# Nanobody mutations against a DUF1269 domain-containing protein

The site on this DUF1269 domain-containing protein from Caulobacteraceae posed a mixed chemical problem. Acidic side chains surrounded a nonpolar helix face and a neighboring strand, so a binder had to cover hydrocarbon while accommodating nearby charge. All structures and binding outcomes were calculated with a model, and none was measured.

Target sequence: MDFGSKTWTQSMTNDWQEEAFAKYVEQQKRLDALQRQRLAERGEVLIELVGSDDDGAPSDPQFQAELSPMADTLGANGVSYSQTMMTFDAADGLGHSLPEFTVLLKTLGAPAIAAVAGVAGTWVGGRLGRKVRLKIGDLEAEGRSIEEVQALLILATDYAAEKAAEKAAEKGEVAETSSKETEK

Starting nanobody: QVQLQESGGGLVQTGGSLRLSCKASGRTSSIYAMAWSRQAPGKQREFVASISLRSGSTYYSGSVKGRFTVSRDNAKETVYLQMNDLKPEDSAVYYCAAYLLIREGGRPRLVIYWGRGTQVTVSS

Predicted structure:
């Protein structure tokens, strides 16, 4: 129904633009929350190699070559991990890896933490503006050097252990209460 | 807003000992962990040791394990690095760092604050 098209169209366009942006922001928040929930449920940390403005696209062969050392290091240290893939790049018909590594924390021991920090730090040092971002449940942290990444991985493991202990205590209290009620 | 003040650096002979201190002030209740790093001339800054202020868990780099001990005094809001059996390779500027757990946009983040550093020189 067209009720005075100029006024209606102009008002609806402004409201629609604001609503569309708000919907986009809210969708991004939901996707991020789902990712973080999955990380927490699986005892995983997401390690992101965040590029600078001067880095090429992930499909760039040089960028891909710079990602390989992280995967190699994780594999060589017996770390259980997965890497996000982009599988519909029509330019060459092949997928490419994203700079995101989802790591199972219980397989990330002290030698592996040091090795991963070394590779991540070398990558960060290769170009000004690069950083490493860690996500563990709701927690986020960023490091810009080898020693920062190493410390953050150590603290991430400690943080995850604290959250797991809190969750287990809550389940233990519920289970203990139910057991007492059954016996009575 | 946390300020960190390192002290205790100096000149020591090989095999000697030093104790570094890092006093925190400001919003210290947000500190999750404290760490020590070091940087020798011409080298990248490297991790030395850390301590969680919540759990008390400690971690050491391989190069200092068994020789260095990190500890805390919560009443003084101070973290220490006891350095024993010092070697010339330990000569560096030692930095204290605080890892604060804060909320930003409703989400917890770890944010890093650095001290100014204190020089440790181990002579042959």
């Amino acid at each position: 129904m067209d009720f005075g098209s100029k006024t209606w169209t102009q008002s609806m366009t402004n409201d629609w633009q604001e609503e569309a942006f708000a919907k986009y922001v809210e969708q991004q928040k939901r996707l991020d929350a789902l990712q973080r929930q999955r990380l927490a449920e699986r005892g995983e940390v997401l390690i992101e190699l965040v590029g600078s403005d001067d880095d090429g696209a992930p499909s760039d062969p040089q960028f891909q070559a710079e990602l390989s050392p992280m995967a190699d290091t994780l594999g060589a240290n017996g770390v259980s991990y997965s890497q996000t893939m982009m599988t519909f790049d029509a330019a060459d018909g092949l997928g490419h890896s994203l700079p995101e590594f989802t790591v199972l924390l219980k397989t990330l021991g002290a030698p592996a933490i040091a090795a991963v920090a070394g590779v991540a730090g070398t990558w960060v040092g290769g170009r000004l503006g690069r950083k490493v971002r860690l996500k563990i449940g709701d927690l986020e942290a960023e490091g810009r050097s080898i020693e920062e990444v190493q410390a953050l991985l150590i603290l991430a493991t400690d943080y995850a252990a604290e959250k797991a202990a809190e969750k287990a205590a809550e389940k233990g209290e519920v289970a203990e209460t139910s057991s007492k009620e059954t016996e009575k | 807003q946390v300020q960190l003040q390192e002290s205790g650096g100096g000149l020591v002979q090989t095999g000697g000992s030093l104790r570094l201190s890092c006093k925190a002030s400001g919003r210290t209740s947000s500190i999750y962990a404290m760490a020590w790093s070091r940087q020798a001339p011409g080298k990248q800054r490297e991790f030395v040791a850390s301590i969680s202020l919540r759990s008390g868990s400690t971690y050491y780099s391989g190069s200092v394990k068994g020789r260095f001990t990190v500890s805390r005094d919560n009443a003084k809001e101070t973290v220490y690095l006891q350095m024993n059996d010092l070697k010339p390779e330990d000569s560096a500027v030692y930095y204290c760092a605080a890892y604060l757990l804060i909320r930003e946009g409703g989400r917890p983040r770890l944010v890093i604050y650095w001290g100014r550093g204190t020089q440790v020189t181990v002579s042959s």

Residues were numbered sequentially along each chain, without an antibody numbering scheme, and belong to the nanobody unless assigned to the target. Each variant was built on and compared with the reference, the best design up to that point, initially the starting nanobody.

1. Arg109→Gly, Leu110→Gln and Ile112→Leu in CDR3 made predicted binding much weaker. The variant could not be placed reliably on the target. In the reference, Arg109 formed a salt bridge with target Glu140, Leu110 rested against target Leu139, Ala141 and Leu152, and Ile112 met target Glu148. Removing a charge pair and putting a polar amide into a nonpolar patch could both have contributed.

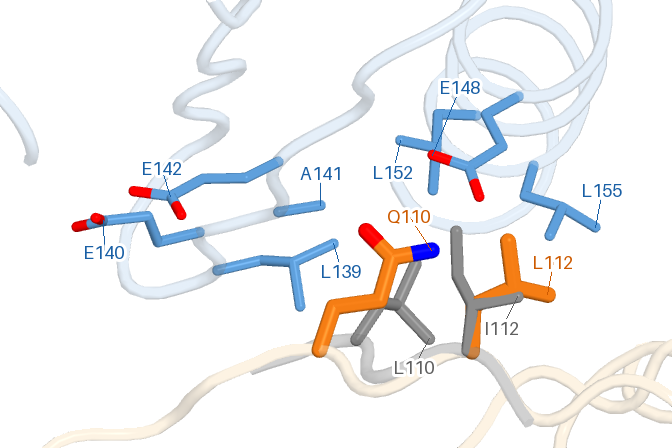
Leu110→Gln and Ile112→Leu are overlaid on the reference pose near target Leu139, Glu148 and Leu152, with old side chains gray, new ones orange and target residues blue. Throughout, dashed lines are the polar contacts of just the one model drawn; only those that persist from model to model count as bonds in the text.

2. Ser52→Arg, Arg54→Gln and Tyr59→Thr in CDR2 were predicted to diminish binding sharply, and no dependable complex emerged. Ser52 had hydrogen-bonded to target Asp158, Tyr59 had covered target Ala110 and Ile154, and Arg54 had only grazed target Glu162. Arginine may have been too long for position 52 despite its complementary charge, and threonine offered less surface than tyrosine.

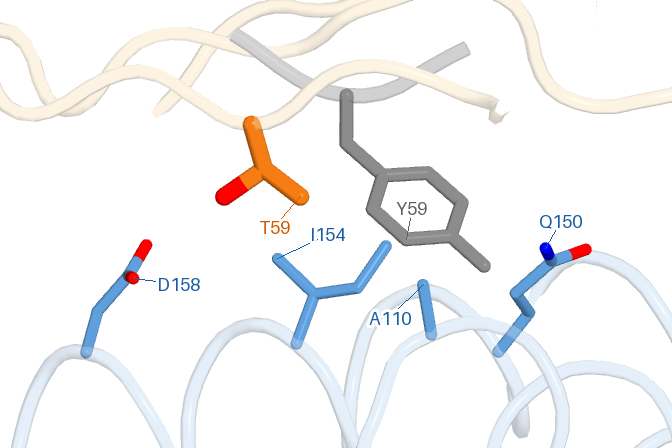
Tyr59→Thr is shown with target Ala110, Gln150, Ile154 and Asp158.

3. With Ala33→Gly in CDR1 and Tyr99→Phe and Pro108→Ala in CDR3, computed binding went up greatly. Ala108 kept the backbone hydrogen bond to target Glu140 and added one to target Asp138, plausibly through the amide NH that proline lacks. Arg103 also gained a salt bridge to that aspartate. Phe99 retained the contacts with target Ala151, Leu152 and Leu155 without bringing a hydroxyl to this nonpolar surface, while Gly33 had less contact with target Leu155. The individual contributions were unresolved, and all three mutations entered the new reference.

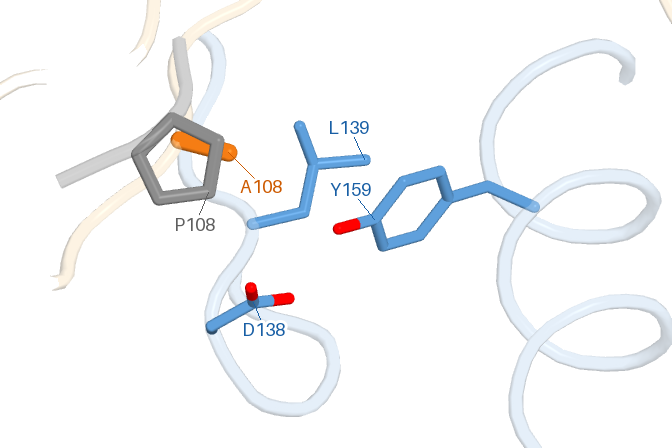
Pro108→Ala is shown with target Asp138, Leu139 and Tyr159.

4. Thr58→Glu in CDR2, with Arg107→Ser and Ala108→Arg in CDR3, had a negative predicted effect. Ser107 gave up the salt bridges to target Asp32 and Glu140. Arg108 paired with target Asp138 but approached the like-charged target Lys163, and Arg103 lost its links to target Asp138 and Tyr159, suggesting competition between the arginines. New salt bridges from Arg109 to target Glu140 and Glu142 apparently did not compensate. Position 58 stayed off the interface.

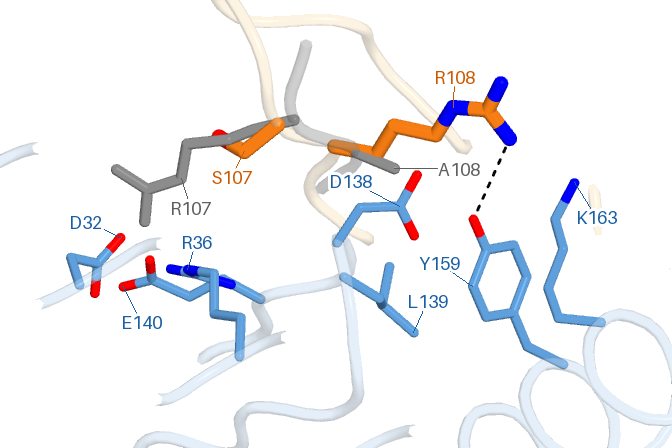
Ala108→Arg and Arg107→Ser are shown with target Asp32, Arg36, Asp138, Glu140 and Lys163.

5. Gly33→Val, Thr58→Glu and Arg109→Lys were expected to reduce affinity greatly. Val33 pressed against target Ile154, whereas glycine had just brushed target Leu155, and the nanobody settled in a different position. Tyr32 lost its contacts with target Asp158 and Tyr159. Neither Glu58 nor Lys109 engaged the target consistently, so crowding by the branched valine was a plausible cause.

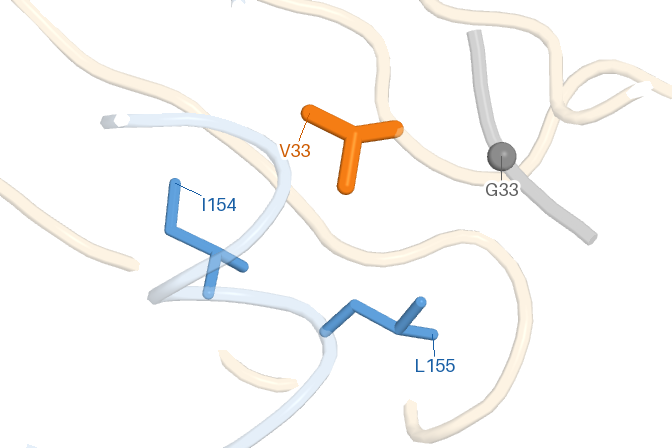
Gly33→Val is shown with target Ile154 and Leu155.

6. Predicted binding was much weaker with Arg107→Ser, Ala108→Arg and Arg109→Lys. As in variant 4, the salt bridges from position 107 disappeared and Arg108 replaced Arg103 as the partner of target Asp138, this time also hydrogen-bonding to target Tyr159. Lys109 lay against target Glu140 without forming the salt bridges that Arg109 had made in variant 4, which may explain the larger loss.

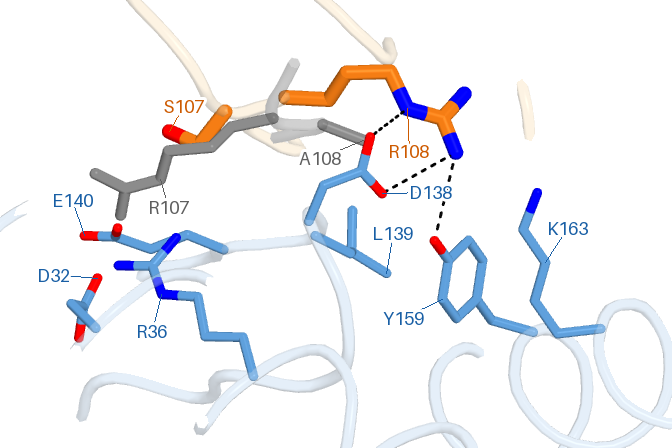
Ala108→Arg and Arg107→Ser are shown with target Asp32, Asp138, Glu140, Tyr159 and Lys163.

7. Gly33→Val, Ser57→Leu and Phe99→Tyr sent computed binding far down. The nanobody was again displaced, and Tyr32 again let go of target Asp158 and Tyr159. Tyr99 kept target Ala151 but lost target Leu152 and Leu155, while Leu57 remained peripheral. Tyrosine had reached all three in the starting design, so Val33, shared with variant 5, was the likelier source of the displacement.

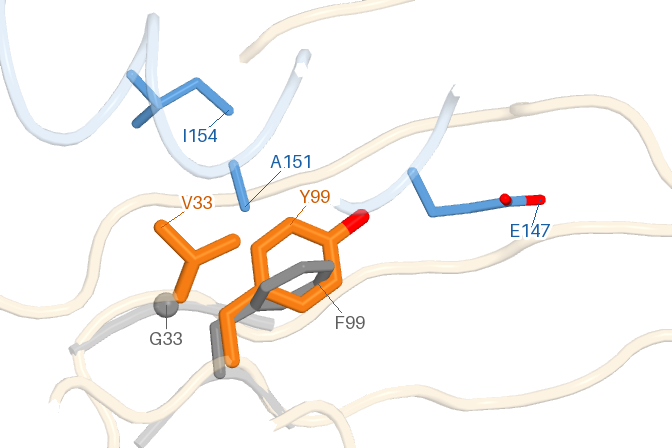
Phe99→Tyr and Gly33→Val are shown near target Glu147, Ala151 and Ile154, with the reference overlaid on the new pose.

8. The predicted effect of Tyr32→Gly, Gly106→Tyr and Ile112→Lys was strongly negative. The model found no trustworthy binding arrangement. Glycine removed a ring that had lain against target Tyr159, along with hydrogen bonding to target Asp158 and Glu162. Lysine put a charge where isoleucine had covered target Glu148 and Leu152, and Tyr106 added bulk near target Asp138. Any of these could have mattered.

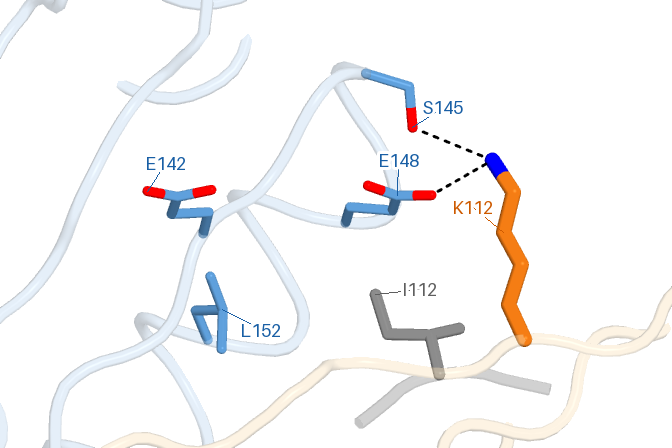
Ile112→Lys is shown with target Glu142, Ser145, Glu148 and Leu152.

9. Ser57→Leu, Leu101→Tyr and Leu110→Trp were predicted to diminish binding greatly. Trp110 nevertheless spread further than leucine, reaching target Leu155, Ala156 and Tyr159. Tyr101 stayed against target Tyr159 and hydrogen-bonded to target Asp138, while Leu57 remained marginal. Arg103 lost its hydrogen bond to target Tyr159, but the contacts did not account for so large a decline.

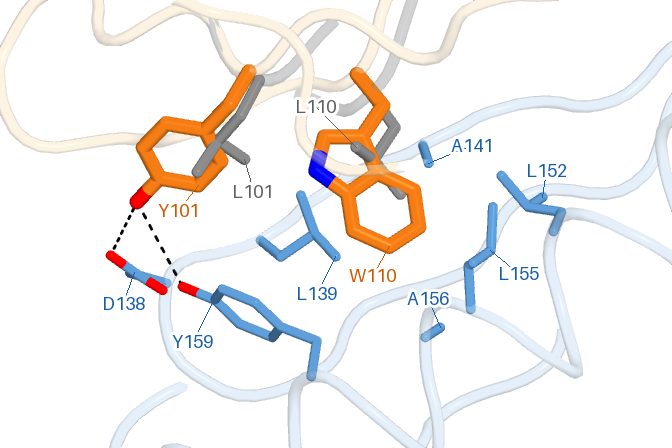
Leu110→Trp and Leu101→Tyr are shown with target Asp138, Leu139, Leu152, Leu155 and Tyr159.

10. Ser30→Asp in CDR1, with Ser50→Leu and Ser52→Asn in CDR2, was expected to enhance affinity. Ser50 had scarcely reached target Ile154, whereas Leu50 covered target Ala151 and Leu155. Asn52 kept the hydrogen bond to target Asp158 and added one to target Glu162. Tyr59 gained a hydrogen bond to target Asp158 as Tyr32 and Ser55 lost theirs. Asp30 made no lasting contact, so better nonpolar coverage and the longer reach of the amide were the likely benefits. This variant became the reference.

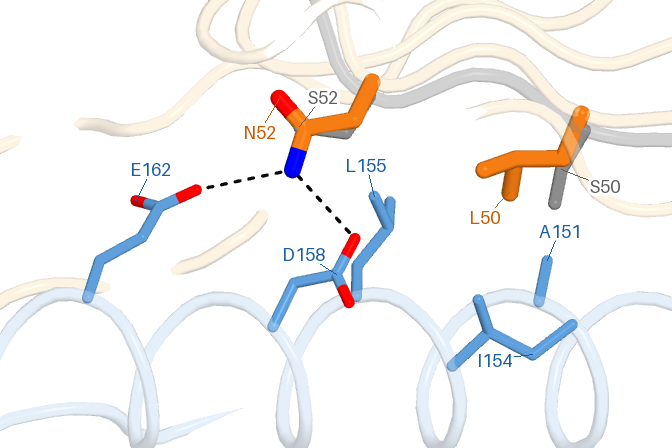
Ser52→Asn and Ser50→Leu are shown with target Ala151, Leu155, Asp158 and Glu162.

11. Leu50→Ser, Asn52→Ser and Ala108→Arg made predicted binding far weaker. The restored serines surrendered the contacts that Leu50 and Asn52 had added, and Tyr59 released target Asp158. Arg108 once more sat between the attraction of target Asp138 and the repulsion of target Lys163. The result supported the value of the CDR2 pair, although the arginine prevented a clean attribution.

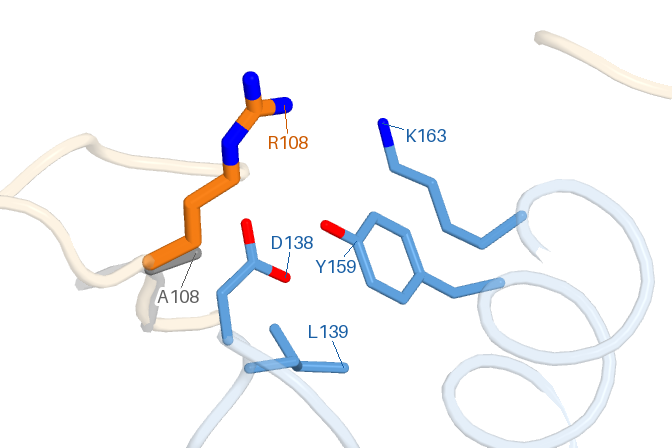
Ala108→Arg is shown with target Asp138, Leu139, Tyr159 and Lys163.

12. With Arg54→Tyr, Leu110→Ile and Ile112→His, computed binding was essentially unchanged. Tyr54 replaced a salt bridge to target Glu162 with simple surface contact. Ile110 lost target Ala141 but kept target Leu139 and Leu152 and the backbone hydrogen bond to target Glu140. His112 traded contact with target Leu152 for a hydrogen bond to target Glu148. These exchanges were apparently mild or offsetting, and the reference was retained.

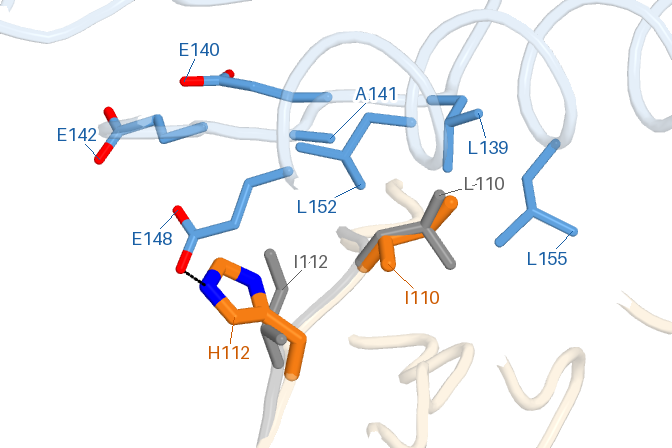
Leu110→Ile and Ile112→His are shown with target Leu139, Ala141, Glu148 and Leu152.

13. Asn52→Asp, Ala108→Tyr and Leu110→Gln had a large negative predicted effect, leaving the binding geometry uncertain. Aspartate put a negative charge where asparagine had hydrogen-bonded to target Asp158 and Glu162, which probably caused repulsion. Tyr108 added bulk beside the target strand. Gln110, as in variant 1, replaced a leucine well suited to target Leu139, Ala141 and Leu152.

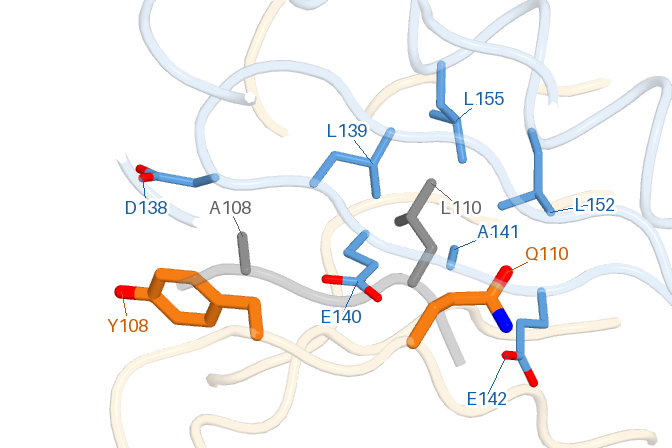
Ala108→Tyr and Leu110→Gln are shown with target Asp138, Leu139, Ala141 and Leu152.

14. Computed binding went down steeply with Leu50→Phe, Arg103→Lys and Ile112→Ala. Phe50 kept target Leu155 but exchanged target Ala151 for Ile154. Lys103 reproduced neither the salt bridge to target Asp138 nor the hydrogen bond to target Tyr159, perhaps for lack of the broad guanidinium group. Ala112 no longer reached target Leu152, and Leu110 lost its backbone hydrogen bond to target Glu140, suggesting a loosened CDR3.

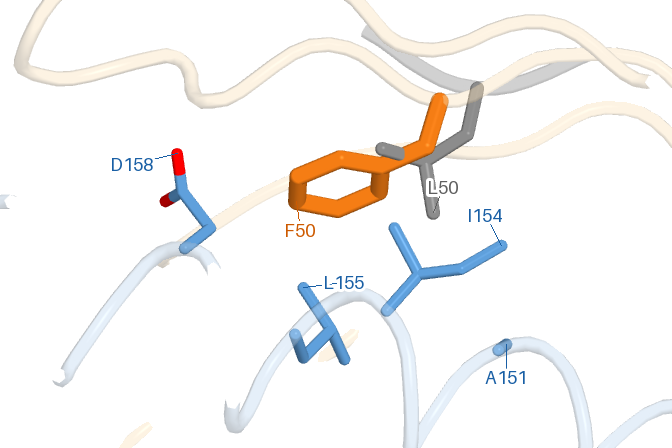
Leu50→Phe is shown with target Ala151, Ile154, Leu155 and Asp158.

15. Tyr32→Met, Leu101→Pro and Ile112→Asp were expected to reduce affinity substantially. Met32 still met target Tyr159 but lost the hydrogen bonds to its backbone and to target Glu162. Pro101 withdrew from target Tyr159, and Asp112 replaced a nonpolar contact with a negative charge beside target Glu148. The nanobody moved on the target, plausibly through lost anchoring and repulsion together.

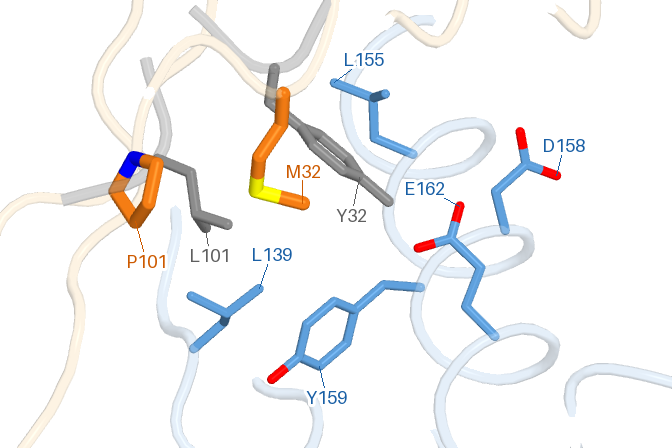
Tyr32→Met and Leu101→Pro are shown with target Leu155, Asp158, Tyr159 and Glu162.

16. Predicted binding was much weaker with Leu101→Gln, Arg109→Tyr and Leu110→Tyr. Gln101 only skimmed target Tyr159, Tyr109 lay against target Glu140, and Tyr110 extended the leucine's contacts to target Leu155. Meanwhile, Tyr32 lost its hold on target Tyr159. As with Trp110 in variant 9, a larger ring reached more of the target but may have disturbed neighboring contacts.

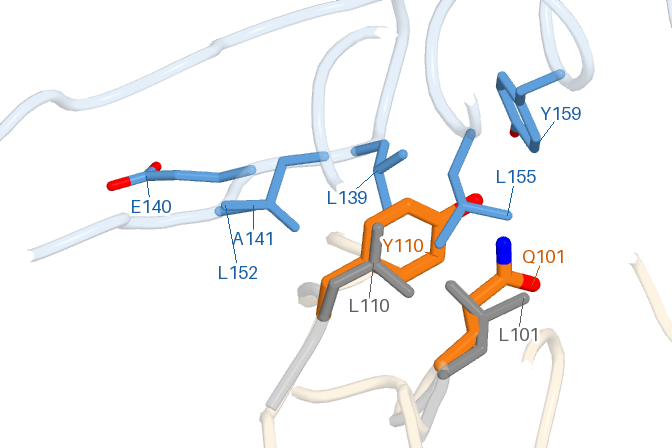
Leu110→Tyr and Leu101→Gln are shown with target Leu139, Leu152, Leu155 and Tyr159.

The best design was variant 10, carrying Ser30→Asp, Ala33→Gly, Ser50→Leu, Ser52→Asn, Tyr99→Phe and Pro108→Ala. Its interface was modelled with confidence, and its predicted binding was far stronger than that of the starting nanobody.

Final sequence: QVQLQESGGGLVQTGGSLRLSCKASGRTSDIYGMAWSRQAPGKQREFVALINLRSGSTYYSGSVKGRFTVSRDNAKETVYLQMNDLKPEDSAVYYCAAFLLIREGGRARLVIYWGRGTQVTVSS

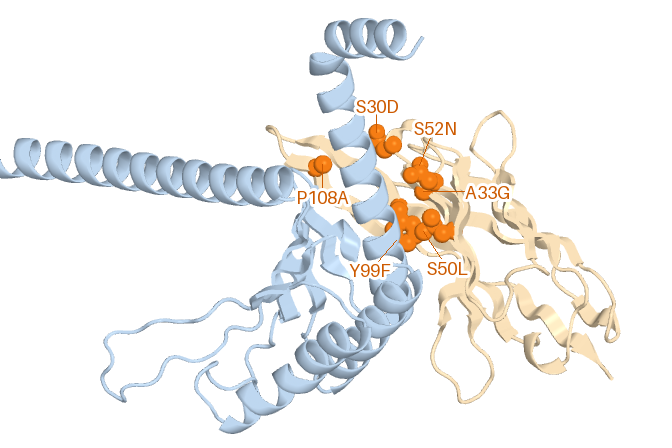
The final complex is shown with the target pale blue, the nanobody pale orange and the mutated side chains as orange spheres.

Because mutations came in groups, preferences at single positions remained inferences. On the nonpolar face formed by target Ala151, Leu152 and Leu155, the predictions favored Leu50, Phe99 and a medium aliphatic residue at 110, with little bulk at 33. Along the target strand, they favored backbone hydrogen bonds from Ala108 and Leu110, flanked by Arg103 at target Asp138 and Arg107 at target Asp32 and Glu140. Target Asp158, Tyr159 and Glu162 were best served by the neutral donors Tyr32, Asn52 and Tyr59, with Leu101 against the target's ring. Framework Phe47 and Trp114 covered the region around target Glu147, with Ile112 nearby, although their contacts alone did not establish a requirement for the untested framework residues.

The predictions argued against valine at 33, arginine at 108, glutamine or large aromatics at 110, and aspartate at 52 or 112, where it would face the target's acids. Overall, they favored closely fitted nonpolar side chains at the center and well-placed hydrogen-bond donors around the acidic rim.